# Refining a minibinder against a DUF2442 protein

Our target is a DUF2442 domain-containing protein.

Target sequence: MRAKEIINNQKEPLIFYKYQPRVLSLECSKQEITACLDDGRKLSIPTTWFTRLRKATLKQLKNYRILPDAYHIHWPELDEDISLRVFTDGLESGCC

Starting binder: QPPLPKYSERNIRRFERYFLEIVRYLRRNGKKGKAEQVEKAFREFRKNPESIEAMFEYVVKLL

Co-folded model of the target and the binder:
Amino acid sequence: MRAKEIINNQKEPLIFYKYQPRVLSLECSKQEITACLDDGRKLSIPTTWFTRLRKATLKQLKNYRILPDAYHIHWPELDEDISLRVFTDGLESGCC
Amino acid sequence: QPPLPKYSERNIRRFERYFLEIVRYLRRNGKKGKAEQVEKAFREFRKNPESIEAMFEYVVKLL
């Protein structure tokens, strides 16, 4: 049995998935946000996916907080939050 | 006048969604006591929202 088969991932929040990759940091540009993960991957999304990120200055984009679950990212100046799921799965209905 | 809120209502609603998903998961898996602890913690956070980091830290340690 593979490790991911032990963890029920259907409809569950990823916060319970203790062996998920963790977000270590972001690399920010005006055009894209790149999440640097502890498994060595870098995953990028365009800032245009989120109006508040698109309109932000680079200084504001760099002013982010990775929350203690290493899964959610908070921009206090932008009133915006996103999760690692956006980087892995893209935008979904109701996602943000 | 009261001080400006640290988090907008939009942020608070998004945080609420995150924690409601955790509560639903805990209840489905028979962990009713932990689900109640998360609900109570978020209600207290909402009354005086000082640190979303501390709230997440509490929940992570609880799980």

All structures and binding effects here are computed estimates, and none has been tested by experiment.

## Trial 1: Phe15→Tyr, Tyr18→Asn

We begin on the binder's first helix, where Phe15 rests against target Asp81, and Tyr18 against target His72 and Asp81. With tyrosine and asparagine in their places, the variant comes out behind in the prediction, so the starting design remains the parent, our running best. No reliable pose emerges, though asparagine plausibly covers too little of the surface the ring occupied.

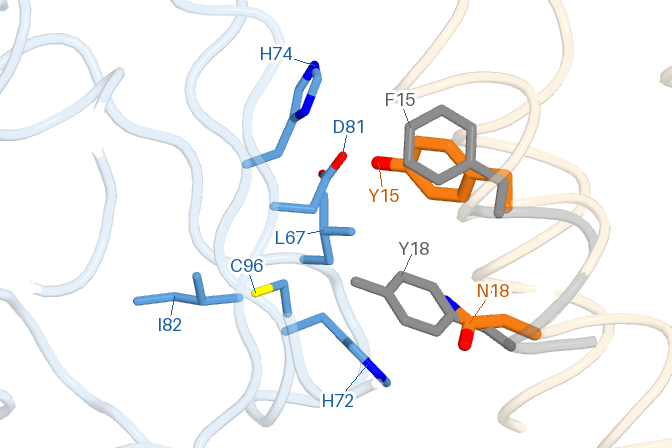
Tyr18→Asn and Phe15→Tyr on the parent's pose, with old side chains gray, new ones orange, and target residues, including His72 and Asp81, blue. In every panel, a dashed line is a polar contact in that particular model; some don't hold up in repeat predictions, and the text doesn't count them.

## Trial 2: Arg14→Tyr, Arg28→His

Binder Arg14 forms a salt bridge with target Glu80, hydrogen-bonds to the Asp81 backbone and touches Cys96. Arg28 only grazes target Lys11 and Glu12. The prediction puts this pair of substitutions behind the parent. The new contacts are uncertain, but tyrosine cannot offer Glu80 a positive charge, a likely cost.

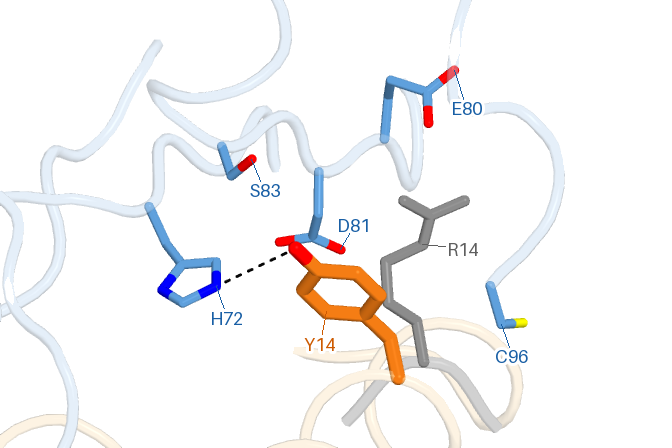
Arg14→Tyr beside target Glu80, Asp81 and Cys96.

## Trial 3: Phe15→Tyr, Arg28→Gly, Glu53→Asp

Alongside Phe15, which meets target Asp81, and the peripheral Arg28, we change Glu53 on the binder's third helix. It pairs with target Arg65 and lies along Leu67 and Pro68. This variant comes out behind, with no dependable pose. Aspartate keeps the charge but may lack the reach, and glycine may loosen the first helix.

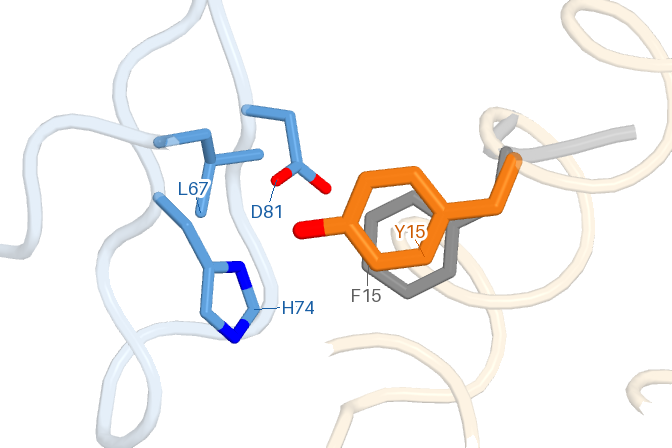
Phe15→Tyr on the parent's pose, near target Leu67, His74 and Asp81.

## Trial 4: Glu53→Trp, Glu57→Tyr

Both binder glutamates touch target Pro68, and Glu53 also meets Leu67 and Arg65. Making them aromatic leaves the design behind its parent in the prediction. We cannot place the rings reliably, but they probably fail to repay the loss of the Arg65 salt bridge.

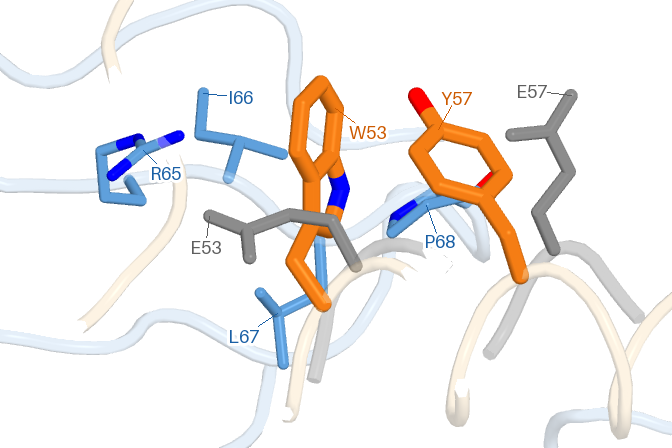
Glu53→Trp and Glu57→Tyr on the parent's pose, by target Arg65, Leu67 and Pro68.

## Trial 5: Tyr7→Leu, Phe56→His

Tyr7, in a binder loop, leans on target His74. Phe56, on the third helix, covers target Leu67, Pro68, Asp69 and His72. Together the substitutions come out behind, and the pose is unresolved. Histidine may be too polar beside Leu67, although losing the Tyr7 ring could matter as much.

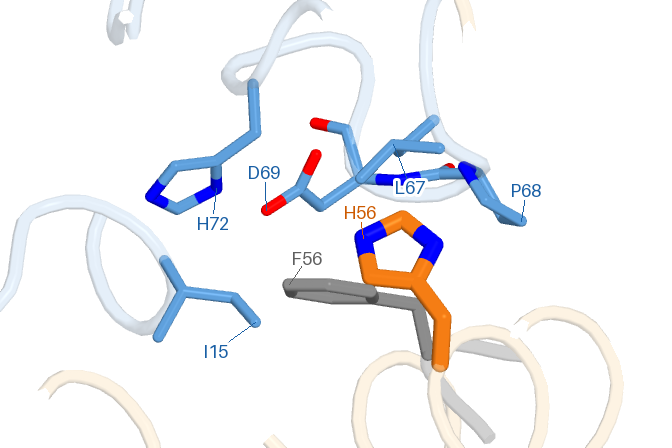
Phe56→His on the parent's pose, among target Leu67, Pro68, Asp69 and His72.

## Trial 6: Tyr18→His, Ile22→Trp

Binder Tyr18 contacts target His72 and Asp81, while Ile22, a helical turn away, sits against target Pro13, Ile15 and Phe16. In the prediction, the variant falls behind. Without a trustworthy pose, we can only suggest that tryptophan crowds this patch or that histidine replaces tyrosine poorly.

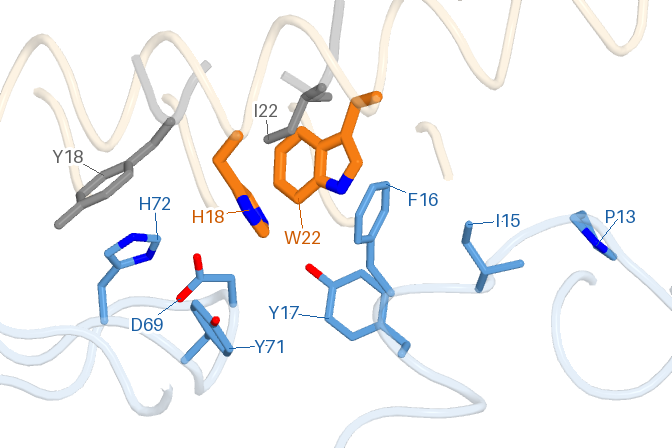
Tyr18→His and Ile22→Trp near target Pro13, Ile15, Phe16 and His72.

## Trial 7: Arg14→Lys, Leu26→Phe, Glu57→Ala, Leu63→Gln

Binder Arg14 engages target Glu80, Asp81 and Cys96. Leu26 touches target Phe16, Glu57 target Pro68, and the terminal Leu63 target Ile15 and Phe16. This combination comes out ahead in the prediction and becomes the parent.

The pose shifts. Lys14 keeps the salt bridge and backbone hydrogen bond but releases Cys96, and Ala57 still reaches Pro68. Phe26 has no stable partner, while Gln63 hydrogen-bonds to the backbone of target Glu12, which binder Tyr25 no longer touches. Lysine apparently supplies the charge Glu80 needs, but we cannot credit any one substitution.

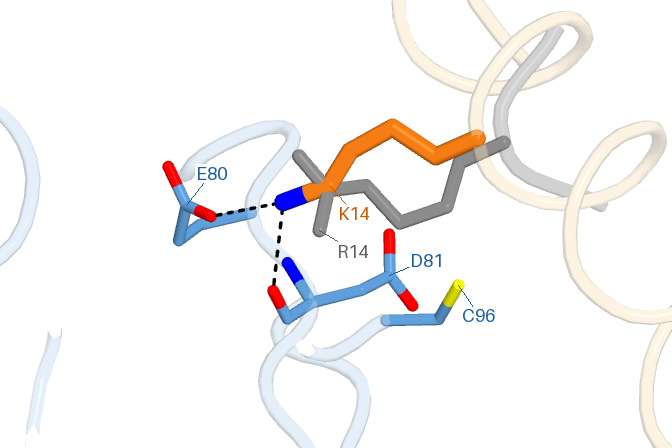
Arg14→Lys with target Glu80, Asp81 and Cys96.

## Trial 8: Tyr7→Glu, Tyr18→Trp, Ile22→Asn, Asn29→Met

In the new parent, Tyr7, Tyr18 and Ile22 meet target His74, His72 and Phe16 respectively, and Asn29 has no lasting contact. The variant lands far behind in the prediction, with no reliable pose. Changing the size or polarity of several packing residues at once may be too disruptive.

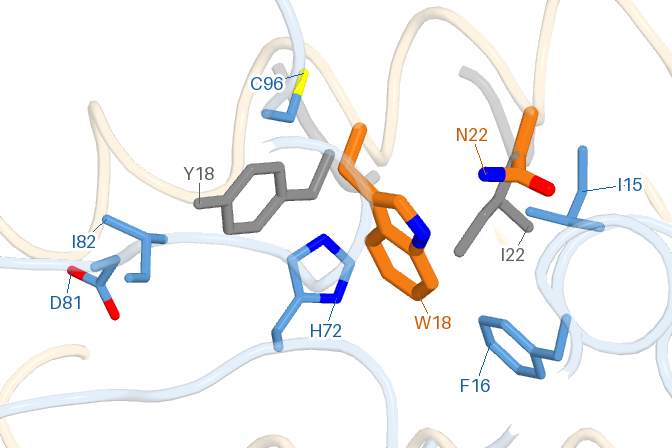
Tyr18→Trp and Ile22→Asn on the parent's pose, near target Phe16, His72 and Asp81.

## Trial 9: Tyr18→Phe, Phe56→Leu

Here binder Tyr18, against target His72, loses its hydroxyl, and Phe56, over target Leu67, Pro68, Asp69 and His72, loses its ring. The design comes out behind. It adopts a different pose in which neither new residue holds a steady contact, suggesting that at least one of the originals helps seat the binder.

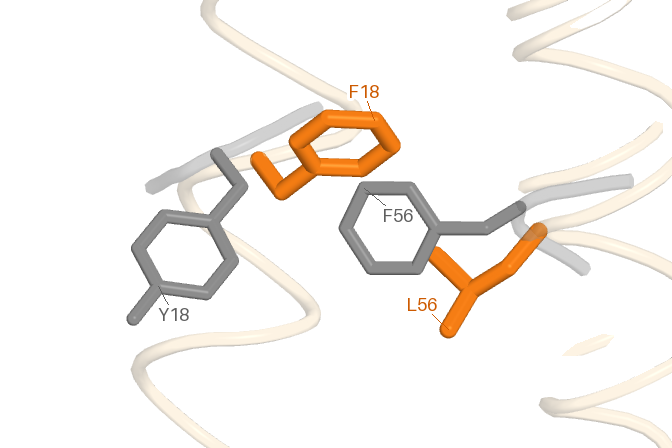
Phe56→Leu and Tyr18→Phe, with the parent laid onto the new pose and no target residue near enough to draw.

## Trial 10: Ile22→Ser, Tyr25→Trp, Glu53→Lys, Ala57→Val

Binder Ile22 and Tyr25 touch target Phe16 and Ile15 respectively. Glu53 pairs with target Arg65 and, like Ala57, contacts target Pro68. The prediction places this set far behind and gives no clear pose. Putting a positive lysine opposite Arg65 is one likely liability.

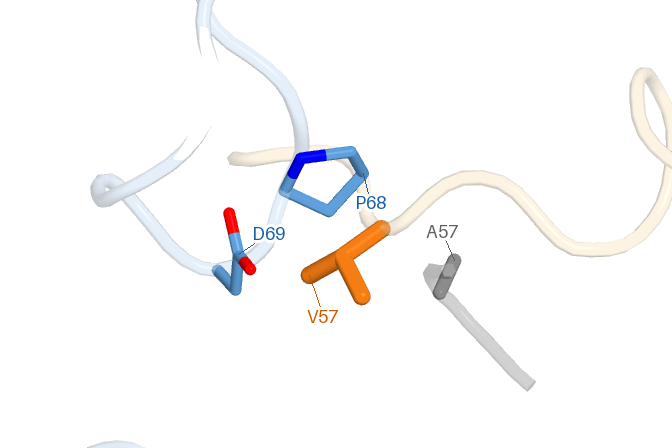
Ala57→Val on the parent's pose, beside target Pro68 and Asp69.

## Trial 11: Phe56→Leu, Val60→Ala

Both substitutions shrink side chains on the binder's third helix, where Phe56 spans target Leu67, Pro68, Asp69 and His72, and Val60 meets Asp69. The pair comes out ahead in the prediction, and we carry both forward.

Leu56 retains Leu67 and Asp69, and Ala60 retains Asp69. As the pose shifts, binder Asn11 gains hydrogen bonds to target Asp79, Tyr7 reaches target Asp81, and Ile52 leaves target Leu67. Smaller side chains may let the binder settle toward those acidic residues. Notice that the same leucine appeared in the losing trial 9, so the accompanying substitution matters.

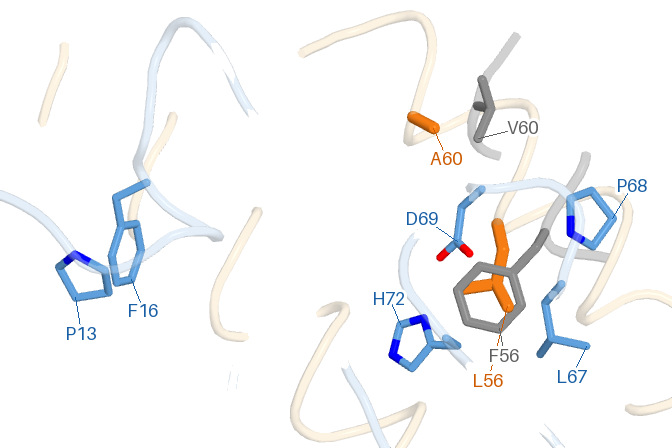
Phe56→Leu and Val60→Ala with target Leu67, Pro68, Asp69 and His72.

## Trial 12: Ser8→Asn, Tyr18→Phe, Ala57→Leu

Ser8, in the binder's opening loop, hydrogen-bonds to target Asp79. Tyr18 now lies against target Ile15, Tyr71 and His72, and Ala57 just brushes target Pro68. This variant comes out far behind. Its pose is uncertain, but asparagine may not reproduce serine's short hydrogen-bonding reach, and the tyrosine hydroxyl may be missed.

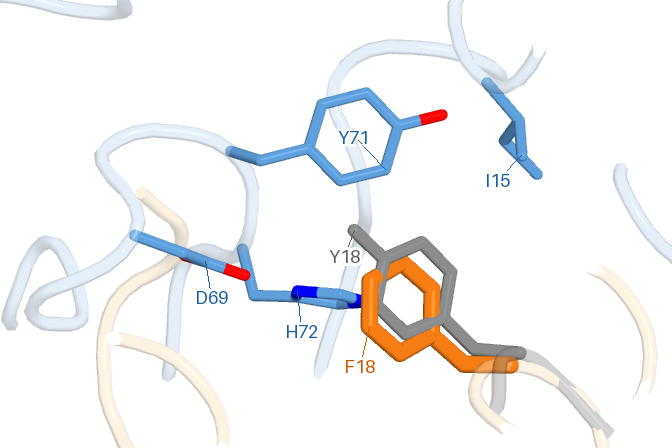
Tyr18→Phe on the parent's pose, among target Ile15, Tyr71 and His72.

## Trial 13: Lys6→Glu, Ala60→Ser

Binder Lys6 sits in a loop near target Arg65, a like charge, and Ala60 touches target Asp69. The prediction leaves the variant far behind, without a dependable pose. We might have expected the charge reversal to help, and the contacts do not explain this result.

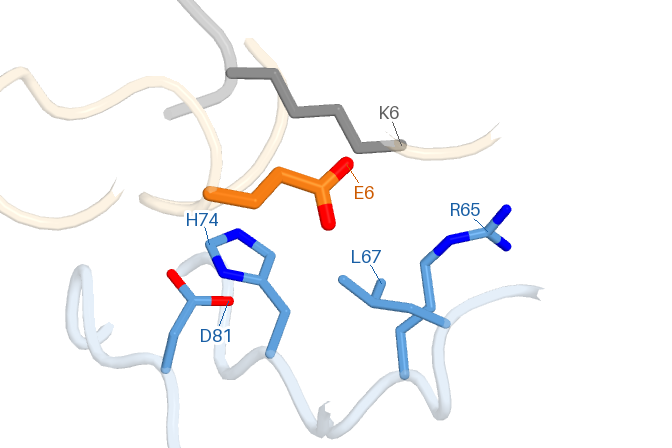
Lys6→Glu on the parent's pose, near target Arg65, Leu67 and His74.

## Trial 14: Glu53→Trp, Leu56→Asn

Binder Glu53 and Leu56 both rest on target Leu67, and Glu53 also bridges to Arg65. With both replaced, the design comes out far behind. No pose is convincing, but giving up a charge pair and a hydrophobic contact together is a plausible cause.

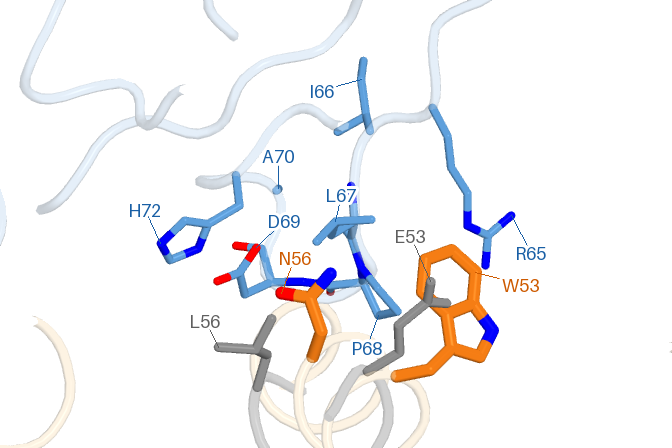
Leu56→Asn and Glu53→Trp on the parent's pose, by target Arg65, Leu67 and Asp69.

## Trial 15: Asn11→Ser, Ile22→Val

On the binder's first helix, Asn11 hydrogen-bonds to target Asp79 and Asp81, while Ile22 by now has no consistent contact. The variant comes out far ahead in the prediction and takes over as parent.

Ser11 bonds to both aspartates, giving up the bond to the Asp79 backbone, and Val22 touches target Phe16. Binder Lys14, Tyr25 and Gln63 gain contacts with target Cys95, Glu12 and Phe16 respectively, while Tyr7 leaves Asp81. The shorter side chains may allow a closer fit, though we cannot separate their contributions.

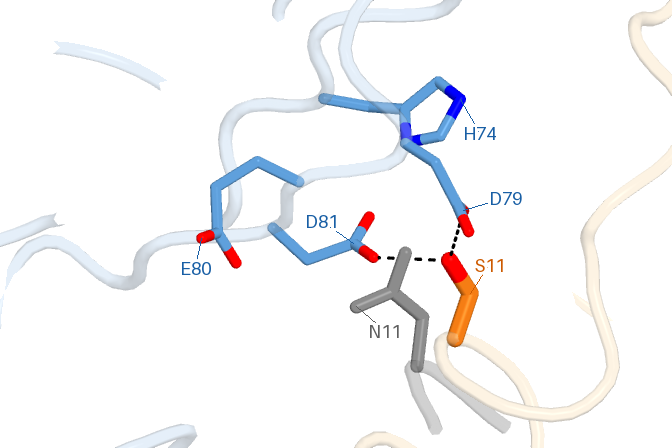
Asn11→Ser beside target His74, Asp79, Glu80 and Asp81.

## Trial 16: Tyr25→Leu, Gln63→Glu

Binder Tyr25 lies against target Glu12 and Phe16 and hydrogen-bonds to the Phe16 backbone. Gln63 also touches Phe16. The prediction comes out about level, so we keep the parent. In a shifted pose, neither new residue holds the target, and binder Lys14 and Val22 lose target Cys95 and Phe16. These contacts seem to contribute little.

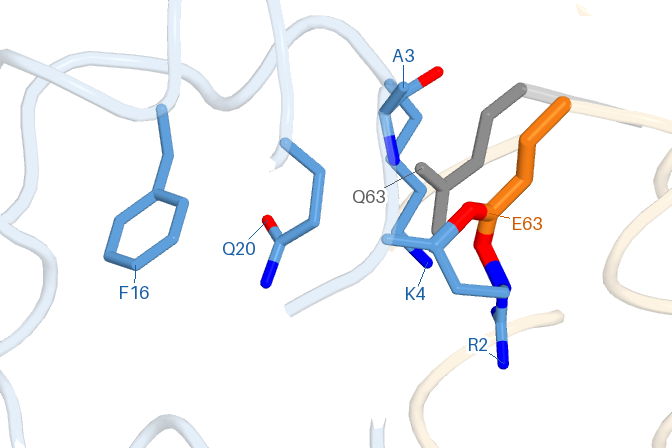
Gln63→Glu near target Arg2, Lys4 and Phe16.

## Trial 17: Ser8→Tyr, Tyr18→Phe

Binder Ser8 still bonds to target Asp79, and Tyr18 now meets target Tyr71, His72 and Cys96. This pair finishes far behind in the prediction, with its pose unresolved. A bulky ring may not fit where serine sits. Phe18 again accompanies a loss, but its own effect is not isolated.

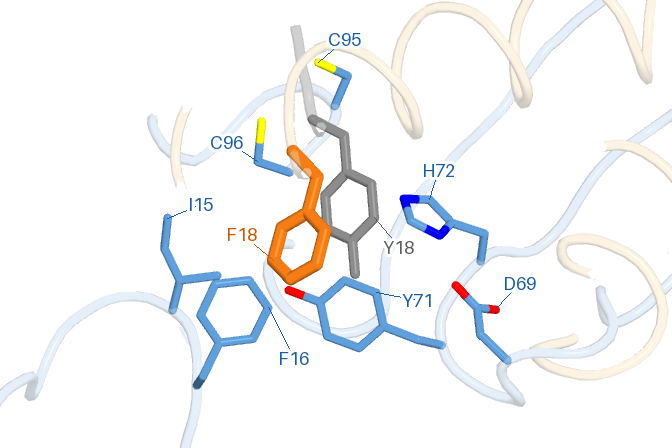
Tyr18→Phe on the parent's pose, among target Tyr71, His72 and Cys96.

## Trial 18: Tyr25→Ser, Ile52→Val, Lys61→Arg

Binder Tyr25 contacts target Glu12 and Phe16, whereas Ile52 and Lys61, on the third helix, have no steady partners. The variant comes out ahead, and all three substitutions are kept. None of the new residues makes a lasting target contact. Binder Tyr18 also loses target Cys96, and Val22 and Gln63 lose target Phe16, so the contacts leave the gain unexplained.

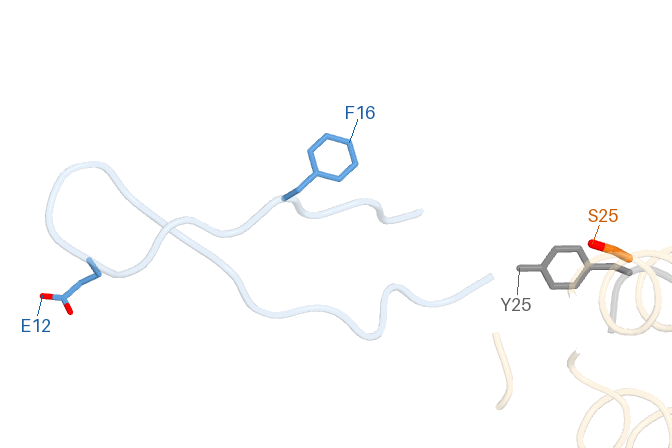
Tyr25→Ser beside target Glu12 and Phe16.

## The final design

Our best design combines the substitutions of trials 7, 11, 15 and 18. It comes out far ahead of the start in the prediction, with a confidently modeled interface.

Final binder: QPPLPKYSERSIRKFERYFLEVVRSFRRNGKKGKAEQVEKAFREFRKNPESVEAMLAYVARLQ

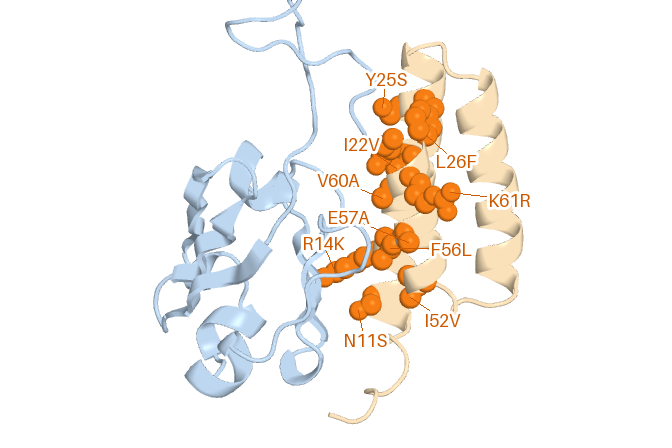
The whole final complex, with the target pale blue, the binder pale orange, and side chains that differ from the start as orange spheres.

## What this target wants

The predictions favor a binder that complements the target's acidic stretch from Asp79 to Asp81. Small hydroxyl side chains suit binder positions 8 and 11: both bond to Asp79, and Ser11 also to Asp81. Positive side chains at 10 and 14 pair with target Glu80, even though Arg10 lies near target Arg52.

Binder aromatics surround these polar contacts, with Tyr7 on target Leu67 and His74, Phe15 on target Leu67, His72 and Asp81, and Tyr18 on target Tyr71 and His72. On the third helix, the predictions favor glutamate at 53 facing target Arg65, and compact hydrophobic residues, Leu56 together with Ala60, against the target's Leu67–Asp69 loop. Contacts around target Glu12 and Phe16 appear dispensable.

Because substitutions always come in groups, the cautions are inferences. The predictions favor leaving binder Tyr7, Phe15 and Tyr18 alone, and avoiding a larger residue at 8, loss of the charge at 14, replacement of Glu53, or polar side chains at 56 and 60.